Student: The target is a sensor histidine kinase from Kordia: MENTNTEEQLRSKKKWLAFLVSATKKYRLLTYIPIAVLSVSAYSLRLKNEGLVERVGRLETMNNALISNMILYNRNFETFPMPVFQKLKRGNRFIAQYFNPAYVAMMGHNFDYDRYRYIGKTDYEYYPKHIADLYYNYDVSVAFTGTPMNIKVAITDSLGNPLKVKVMKWRHIRDRDTLVYGMILLDQPM

The starting minibinder is: SYAEWLEEMAQLFMQLMMAEGNGAPLMEIFKILMKMKKVLHKDLMSDLREQKAKGKSPQVMKNIKEIKDMIKENEEAMADTEKQMKVVAAQ

In silico complex, binder last:
């Protein structure tokens, strides 16, 4: 009778469990990397100063390109139960880098359920200006301050009805890049 | 409630992501993960009690089995994280 919500909630909790198991395995490997080996390697590379500076520069260029590609696919959010998005700050623009399937399920009607049409673009290319301005202002605040935000907003569902949500935004600094992450929670279930 | 549980998990997830992005020590990462697992465990135990109170319909028995399987898997993950925390503390 009300077991439909129970089954949906259990499915969500199973996805959270899968995330926690995966994260446990990921960080377990880091436990065993000896710090002494890394310290000796770093010291040896510093003694080769001229060649090291040139190699570090090339590695940083390759690393930045790999990070950009890996941000799109590396976080393994594909099975994560909450809608998640990631934007890259480039100057005054926040460029969509990643949306997981849960985000596409909730918001996909805005881009024909093809997240690749939105990747590489800004909110101004898909939302009315007043909505995009609102999102831009939140993204700027998070990126500038580094202070996480909890934002209650109304969005439009696939049927055109208003849906109240909470959006949690936070900043992630990776090398030279500023990333703005967001996660969406339903504030009032239907 | 489910909404309150979800909010708590989401806040912890955000803390985990920020800790990772800020290069936090591995012990701090494990503490956040352990707290998330404990929050899930408490909620699953509550779900188990609620389902057991609903009788023995085929759907209820299916839910009980799924919850028990999730509790077992989560307890194994908690034990692994506790083991790794001891390894890190000994370094």
């Amino acid at each position: 009778m009300e077991n439909t919500n129970t089954e949906e909630q259990l499915r969500s909790k199973k996805k959270w469990l899968a995330f926690l198991v995966s994260a446990t395995k990921k960080y377990r490997l880091l436990t065993y990397i000896p710090i002494a080996v890394l310290s000796v390697s770093a010291y040896s590379l510093r003694l080769k100063n001229e060649g090291l500076v040139e190699r570090v520069g090339r590695l940083e260029t390759m690393n930045n390109a790999l990070i950009s590609n890996m941000i799109l696919y590396n976080r393994n959010f594909e099975t994560f139960p909450m809608p998640v998005f990631q934007k890259l700050k480039r100057g005054n623009r926040f460029i969509a880098q990643y949306f997981n399937p849960a985000y596409v399920a909730m918001m996909g009607h805005n881009f024909d359920y093809d997240r690749y049409r939105y990747i590489g673009k800004t909110d101004y290319e898909y939302y009315p200006k007043h909505i995009a301005d609102l999102y831009y202002n939140y993204d700027v605040s998070v990126a500038f301050t580094g202070t996480p935000m909890n934002i209650k907003v109304a969005i439009t569902d696939s049927l055109g009805n208003p849906l109240k949500v909470k959006v949690m935004k936070w900043r992630h600094i990776r090398d030279r890049d500023t990333l703005v992450y967001g996660m969406i929670l339903l504030d009032q279930p239907m | 409630s489910y909404a309150e549980w979800l909010e708590e998990m989401a806040q912890l997830f955000m803390q985990l992501m920020m800790a990772e992005g800020n290069g936090a020590p591995l012990m701090e990462i494990f503490k956040i993960l352990m707290k998330m697992k404990k929050v899930l465990h408490k909620d699953l135990m509550s779900d188990l009690r609620e389902q057991k109170a609903k009788g023995k319909s085929p759907q209820v028995m299916k839910n009980i089995k799924e919850i028990k399987d999730m509790i077992k898997e989560n307890e194994e993950a908690m034990a692994d994280t506790e083991k790794q925390m001891k390894v890190v503390a000994a370094q």

All structures and outcomes here are computed, with no experimental confirmation.

What happens to predicted binding if the first step is L6M, E20T and V87M?

Tutor: It improves, and this becomes the reference. On the binder's first helix, M6 keeps leucine's contacts with target W16 and M82. T20 gives up a salt bridge to target K26, but still hydrogen-bonds to Y27 and now rests against Y27 and Y73. On the third helix, M87 reaches target Y32 and I35 instead of T31. Added nonpolar contact may help, though no single edit can be credited.

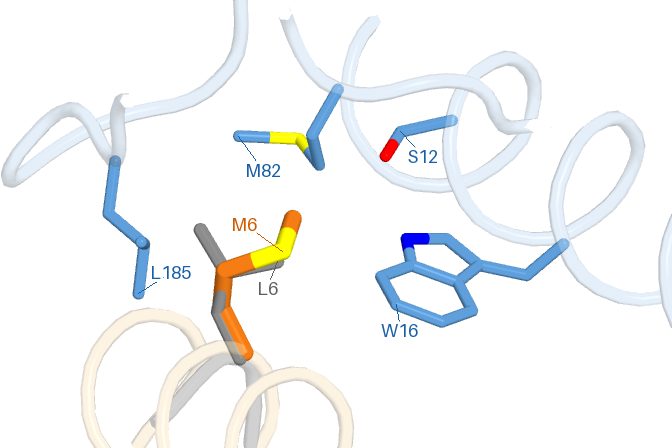
L6M beside target W16, M82 and L185, with the old side chain gray, the new one orange and target residues blue. In every panel, a dashed line is a polar contact in that particular model; the discussion ignores those that don't recur across predictions.

Student: Is Q91Y predicted to enhance affinity, reduce it or be neutral?

Tutor: Neutral, so the reference stays. The binder's last residue trades a hydrogen bond to the backbone of target T31 for contact with I35, which binder M87 loses. It looks like an even exchange.

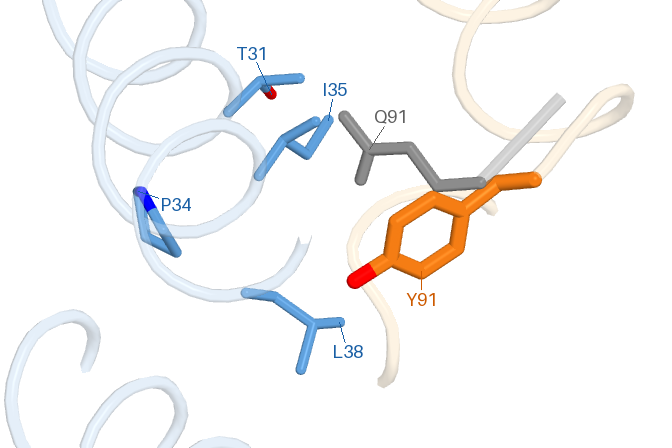
Q91Y near target T31 and I35.

Student: I need a binder at least as good as the reference. Does E73Y clear that bar?

Tutor: Yes, it is predicted to match it, though it isn't kept. This third-helix position already touches target L17, and the ring adds V21, while binder M87 again loses I35. Extra bulk here apparently brings no net gain.

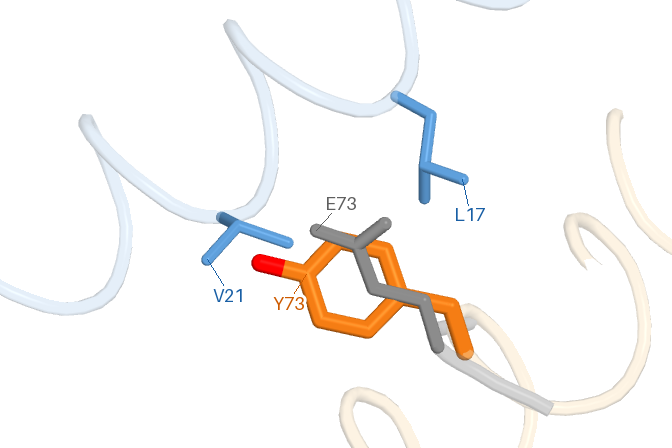
E73Y beside target L17 and V21.

Student: What happens when the binder carries E7Q?

Tutor: Predicted binding improves, giving a new reference. The first-helix glutamate forms a salt bridge with target K166, whereas glutamine hydrogen-bonds to both K166 and N150. An amide can donate as well as accept hydrogen bonds, which may suit this pair of strand residues. Binder M18 and N22 also pick up target H172.

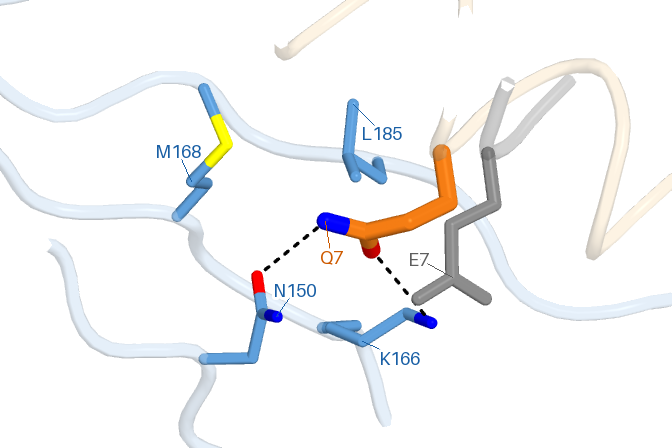
E7Q beside target N150 and K166.

Student: What if we go with Y2I, M9T and F13Q?

Tutor: Predicted binding gets much weaker, and the binder has no reliable placement. In the reference, Y2 hydrogen-bonds to target S12, M9 touches W16, and F13 sits among W16, F19, F77, F80 and M183. A polar amide in that largely aromatic pocket is a plausible cause, but the edits aren't separated.

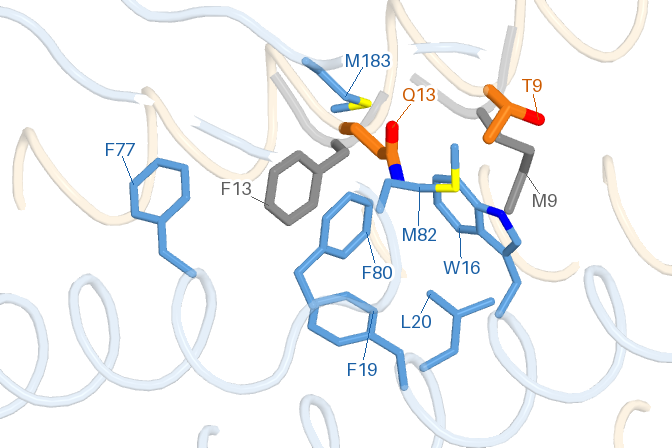
F13Q and M9T laid onto the earlier pose, near target W16, F19, F77 and F80.

Student: How would you categorise L26M, L33E and Q59I?

Tutor: Strongly affinity-reducing, by prediction. On the second helix, M26 leaves target L30 and T31 for Y27. E33 puts a charge where leucine lay against Y27, and hydrogen-bonds to it, while binder T20 loses its own bond to that tyrosine. On the third helix, I59 cannot keep glutamine's hydrogen bond to target E7. Any of these could contribute.

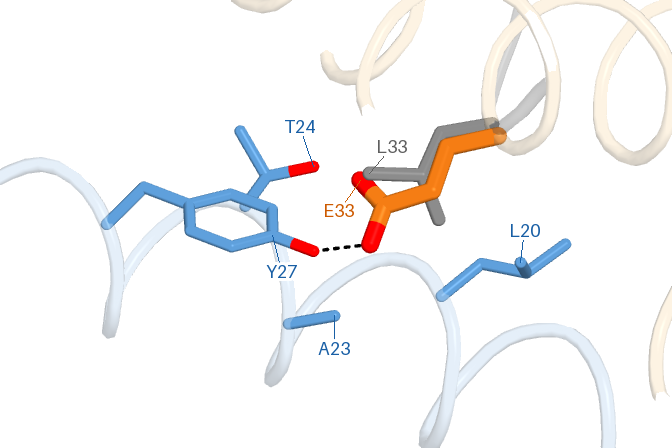
L33E beside target T24 and Y27.

Student: Does A10V at least match the reference?

Tutor: No, it is predicted to fall far short. Alanine on the first helix fits against target M168, M183 and L185. Valine gains W16 but loses L185, and binder Q7 loses both hydrogen bonds. The branched side chain seems too large, perhaps pushing the helix away from the target's strands.

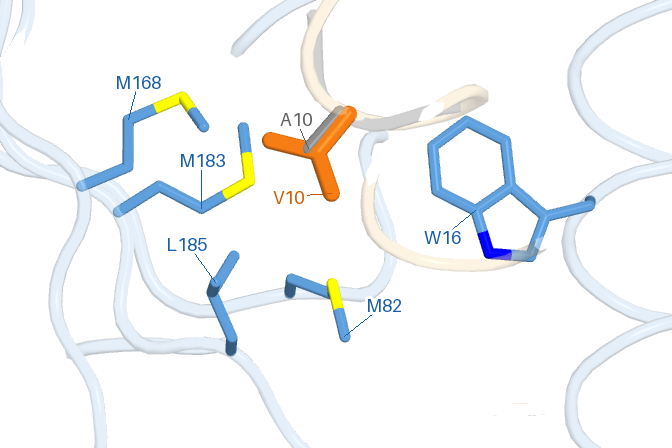
A10V among target W16, M168, M183 and L185.

Student: What happens with N74F, D80Q and M87S on the third helix?

Tutor: Predicted binding deteriorates sharply. F74 adds target L20 to its contact with L17, but Q80 loses the salt bridge to R28 and S87 no longer reaches Y32. Those losses may outweigh anything the ring offers.

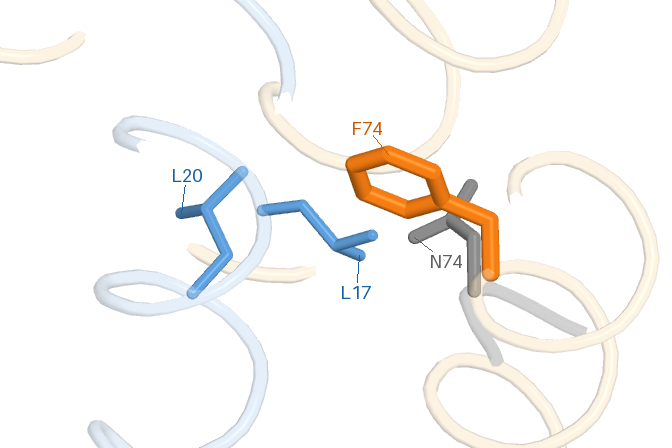
N74F beside target L17 and L20.

Student: And if we go with T20G?

Tutor: Binding is predicted to get much weaker, with no dependable binding geometry. Threonine hydrogen-bonds to target Y27 and touches N69 and Y73. Glycine has no side chain to do either, and may also loosen the end of the first helix.

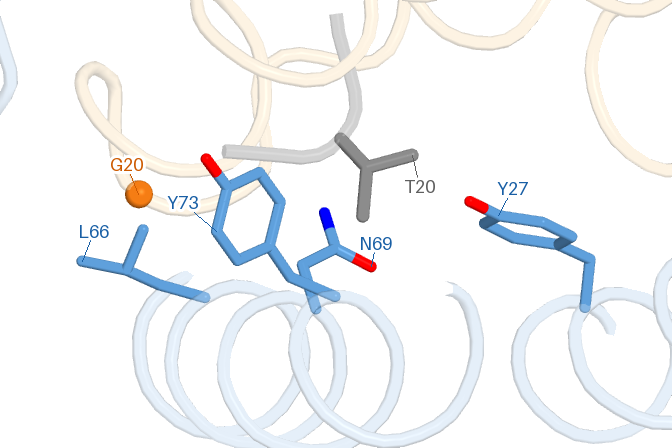
T20G laid onto the earlier pose, near target Y27, N69 and Y73.

Student: Which category does L26N fall into?

Tutor: Strongly affinity-reducing in the prediction, which finds no convincing placement. Leucine covers target L30 and T31, and a shorter, polar asparagine probably cannot replace that hydrophobic contact.

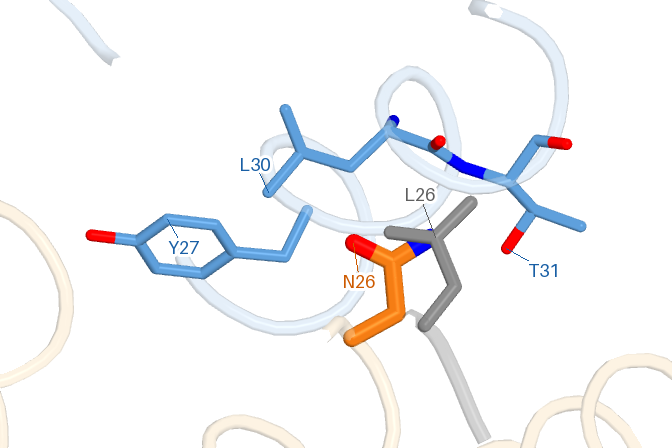
L26N near target Y27, L30 and T31.

Student: Does M36I clear the bar?

Tutor: Yes, its predicted binding matches the reference, which stays unchanged. On the second helix, isoleucine keeps target L20 but lets go of W16. Several other binder residues touch that tryptophan, which may explain the tolerance.

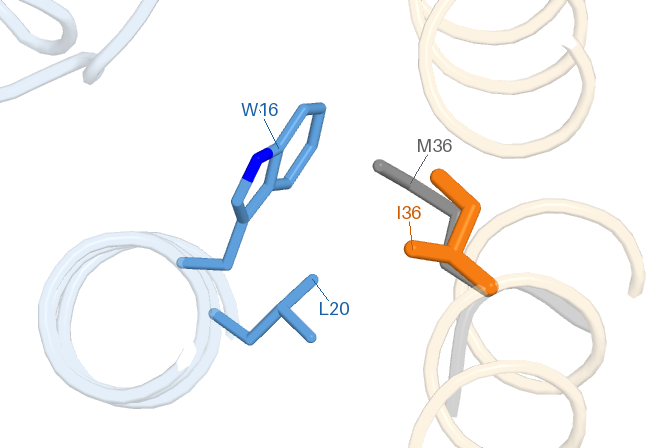
M36I beside target W16 and L20.

Student: What happens when the binder carries F30H, E66D and Q84M?

Tutor: Predicted binding improves, and all three go into the reference. On the second helix, H30 keeps a ring against target Y27 and adds a hydrogen bond to T31. On the third, D66 forms a salt bridge with target K14, where glutamate only grazed L10. M84 gives up glutamine's hydrogen bond to T31 but lies along R28 and T31. The new polar pairings may help, though their shares are unknown.

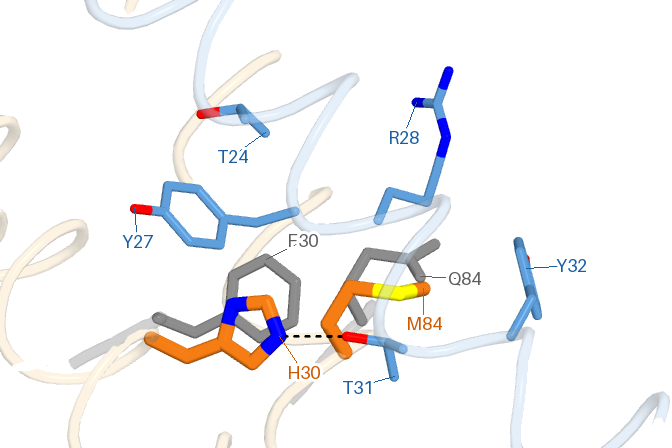
F30H and Q84M near target Y27, R28 and T31.

Student: What if we go with W5R, F13L and L40Q?

Tutor: Predicted binding gets far weaker, and the complex has no trustworthy arrangement. In the reference, W5 lies against target K13 and W16, F13 fills the aromatic pocket, and L40 meets L17. Arginine brings a positive charge toward K13, leucine offers less bulk, and glutamine is polar, so each is a suspect.

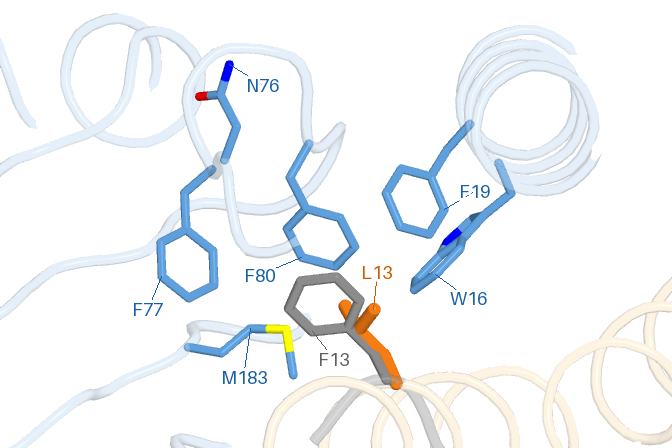
F13L among target W16, F19, F77 and F80.

Student: How would you categorise L26A, D47E and K54E, all on the second helix?

Tutor: As strongly affinity-reducing, by prediction. A26 keeps target L30 but loses T31. E47 keeps aspartate's charge yet loses the salt bridge to target K13, suggesting that length matters. E54 turns a salt bridge with target E2 into a meeting of like charges. All three plausibly cost something.

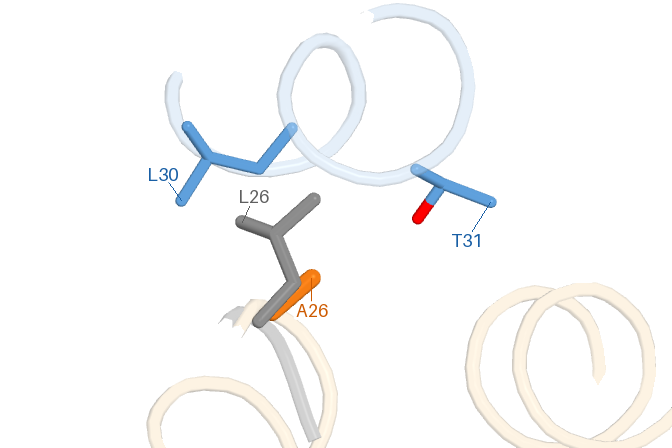
L26A beside target L30 and T31.

Student: Is a variant with A10E, E73N and V88A at least as good as the reference?

Tutor: No, it is predicted to fall far short, without a credible placement. Binder E73 normally touches target L17 and V21, and V88 only brushes T31. I suspect A10E most, since it puts bulk and charge against target M168, M183 and L185, where even valine fares badly.

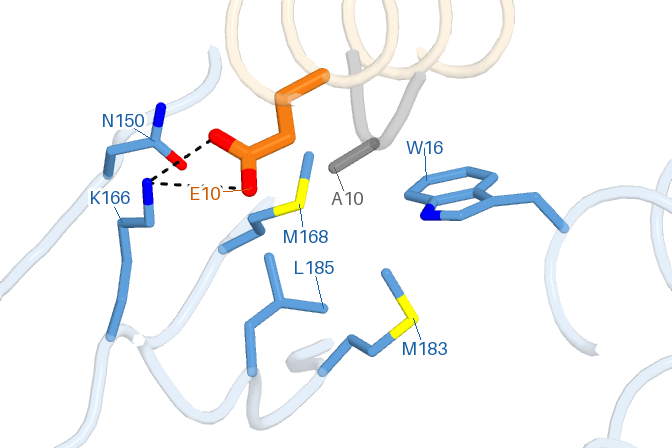
A10E near target M168, M183 and L185.

Student: What happens with D43Q, N63M and M84F?

Tutor: Predicted binding deteriorates greatly. Q43 still touches target K13 but cannot form a salt bridge. M63 keeps L10, and F84 stays on R28 while shifting from T31 to Y32. Binder K54 and Q59 also lose their bonds to target E2 and E7, so weaker polar anchoring along that helix may be responsible.

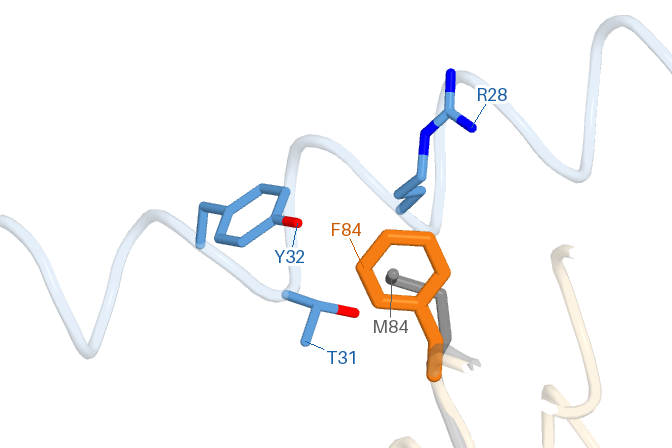
M84F beside target R28, T31 and Y32.

Student: And if we go with Q11H, M18L and L44R?

Tutor: Predicted binding gets much weaker. H11, like glutamine, only skims target M168, and L18 keeps W170 and H172, so those contacts explain little. R44 places a positive charge beside target K13, and binder N63 and I67 lose L10. Repulsion is a reasonable guess.

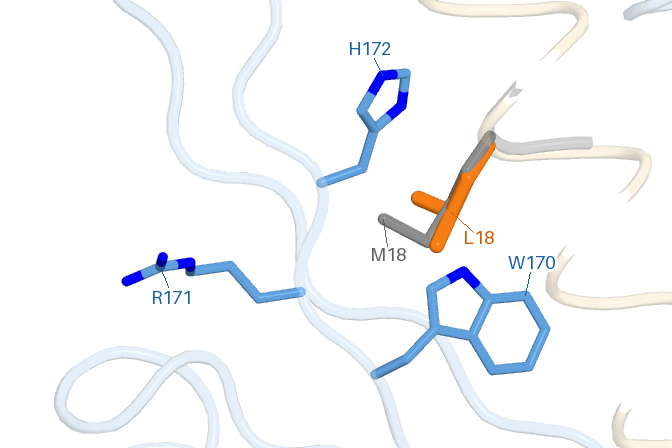
M18L beside target W170 and H172.

Student: Which design is best overall?

Tutor: The one carrying L6M, E7Q, E20T, F30H, E66D, Q84M and V87M. It is predicted to bind far better than the start, with a confidently modelled interface.

Its sequence is: SYAEWMQEMAQLFMQLMMATGNGAPLMEIHKILMKMKKVLHKDLMSDLREQKAKGKSPQVMKNIKDIKDMIKENEEAMADTEKMMKMVAAQ

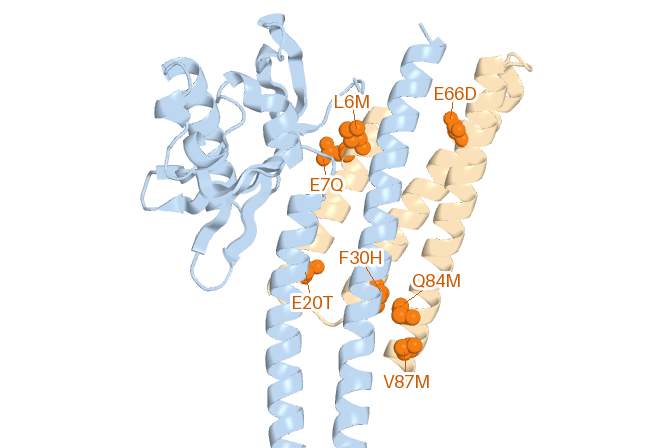
The final complex, with the target pale blue, the binder pale orange and side chains that differ from the start as orange spheres.

Student: What does this target want from a binder?

Tutor: The predictions favor a closely fitted hydrophobic core with polar anchors around it. Single edits give the clearest evidence: a small alanine at binder position 10 against target M168, M183 and L185, glutamine at 7 for N150 and K166, threonine at 20 for Y27, and leucine at 26 for L30 and T31.

Grouped edits suggest, less firmly, keeping binder F13 in the aromatic pocket, W5 against target W16, and nonpolar L33 and L40 against Y27 and L17. They also support H30 and methionines at 84 and 87 around target T31 and Y32. For charges, they favor binder D43 and D47 by target K13, D66 by K14, D80 by R28, and K54 by E2.

Binder positions 36, 73 and 91 tolerate the edits tried. The predictions argue against enlarging position 10, removing the side chain at 20, putting polar groups into hydrophobic contacts, and placing like charges beside target K13 or E2.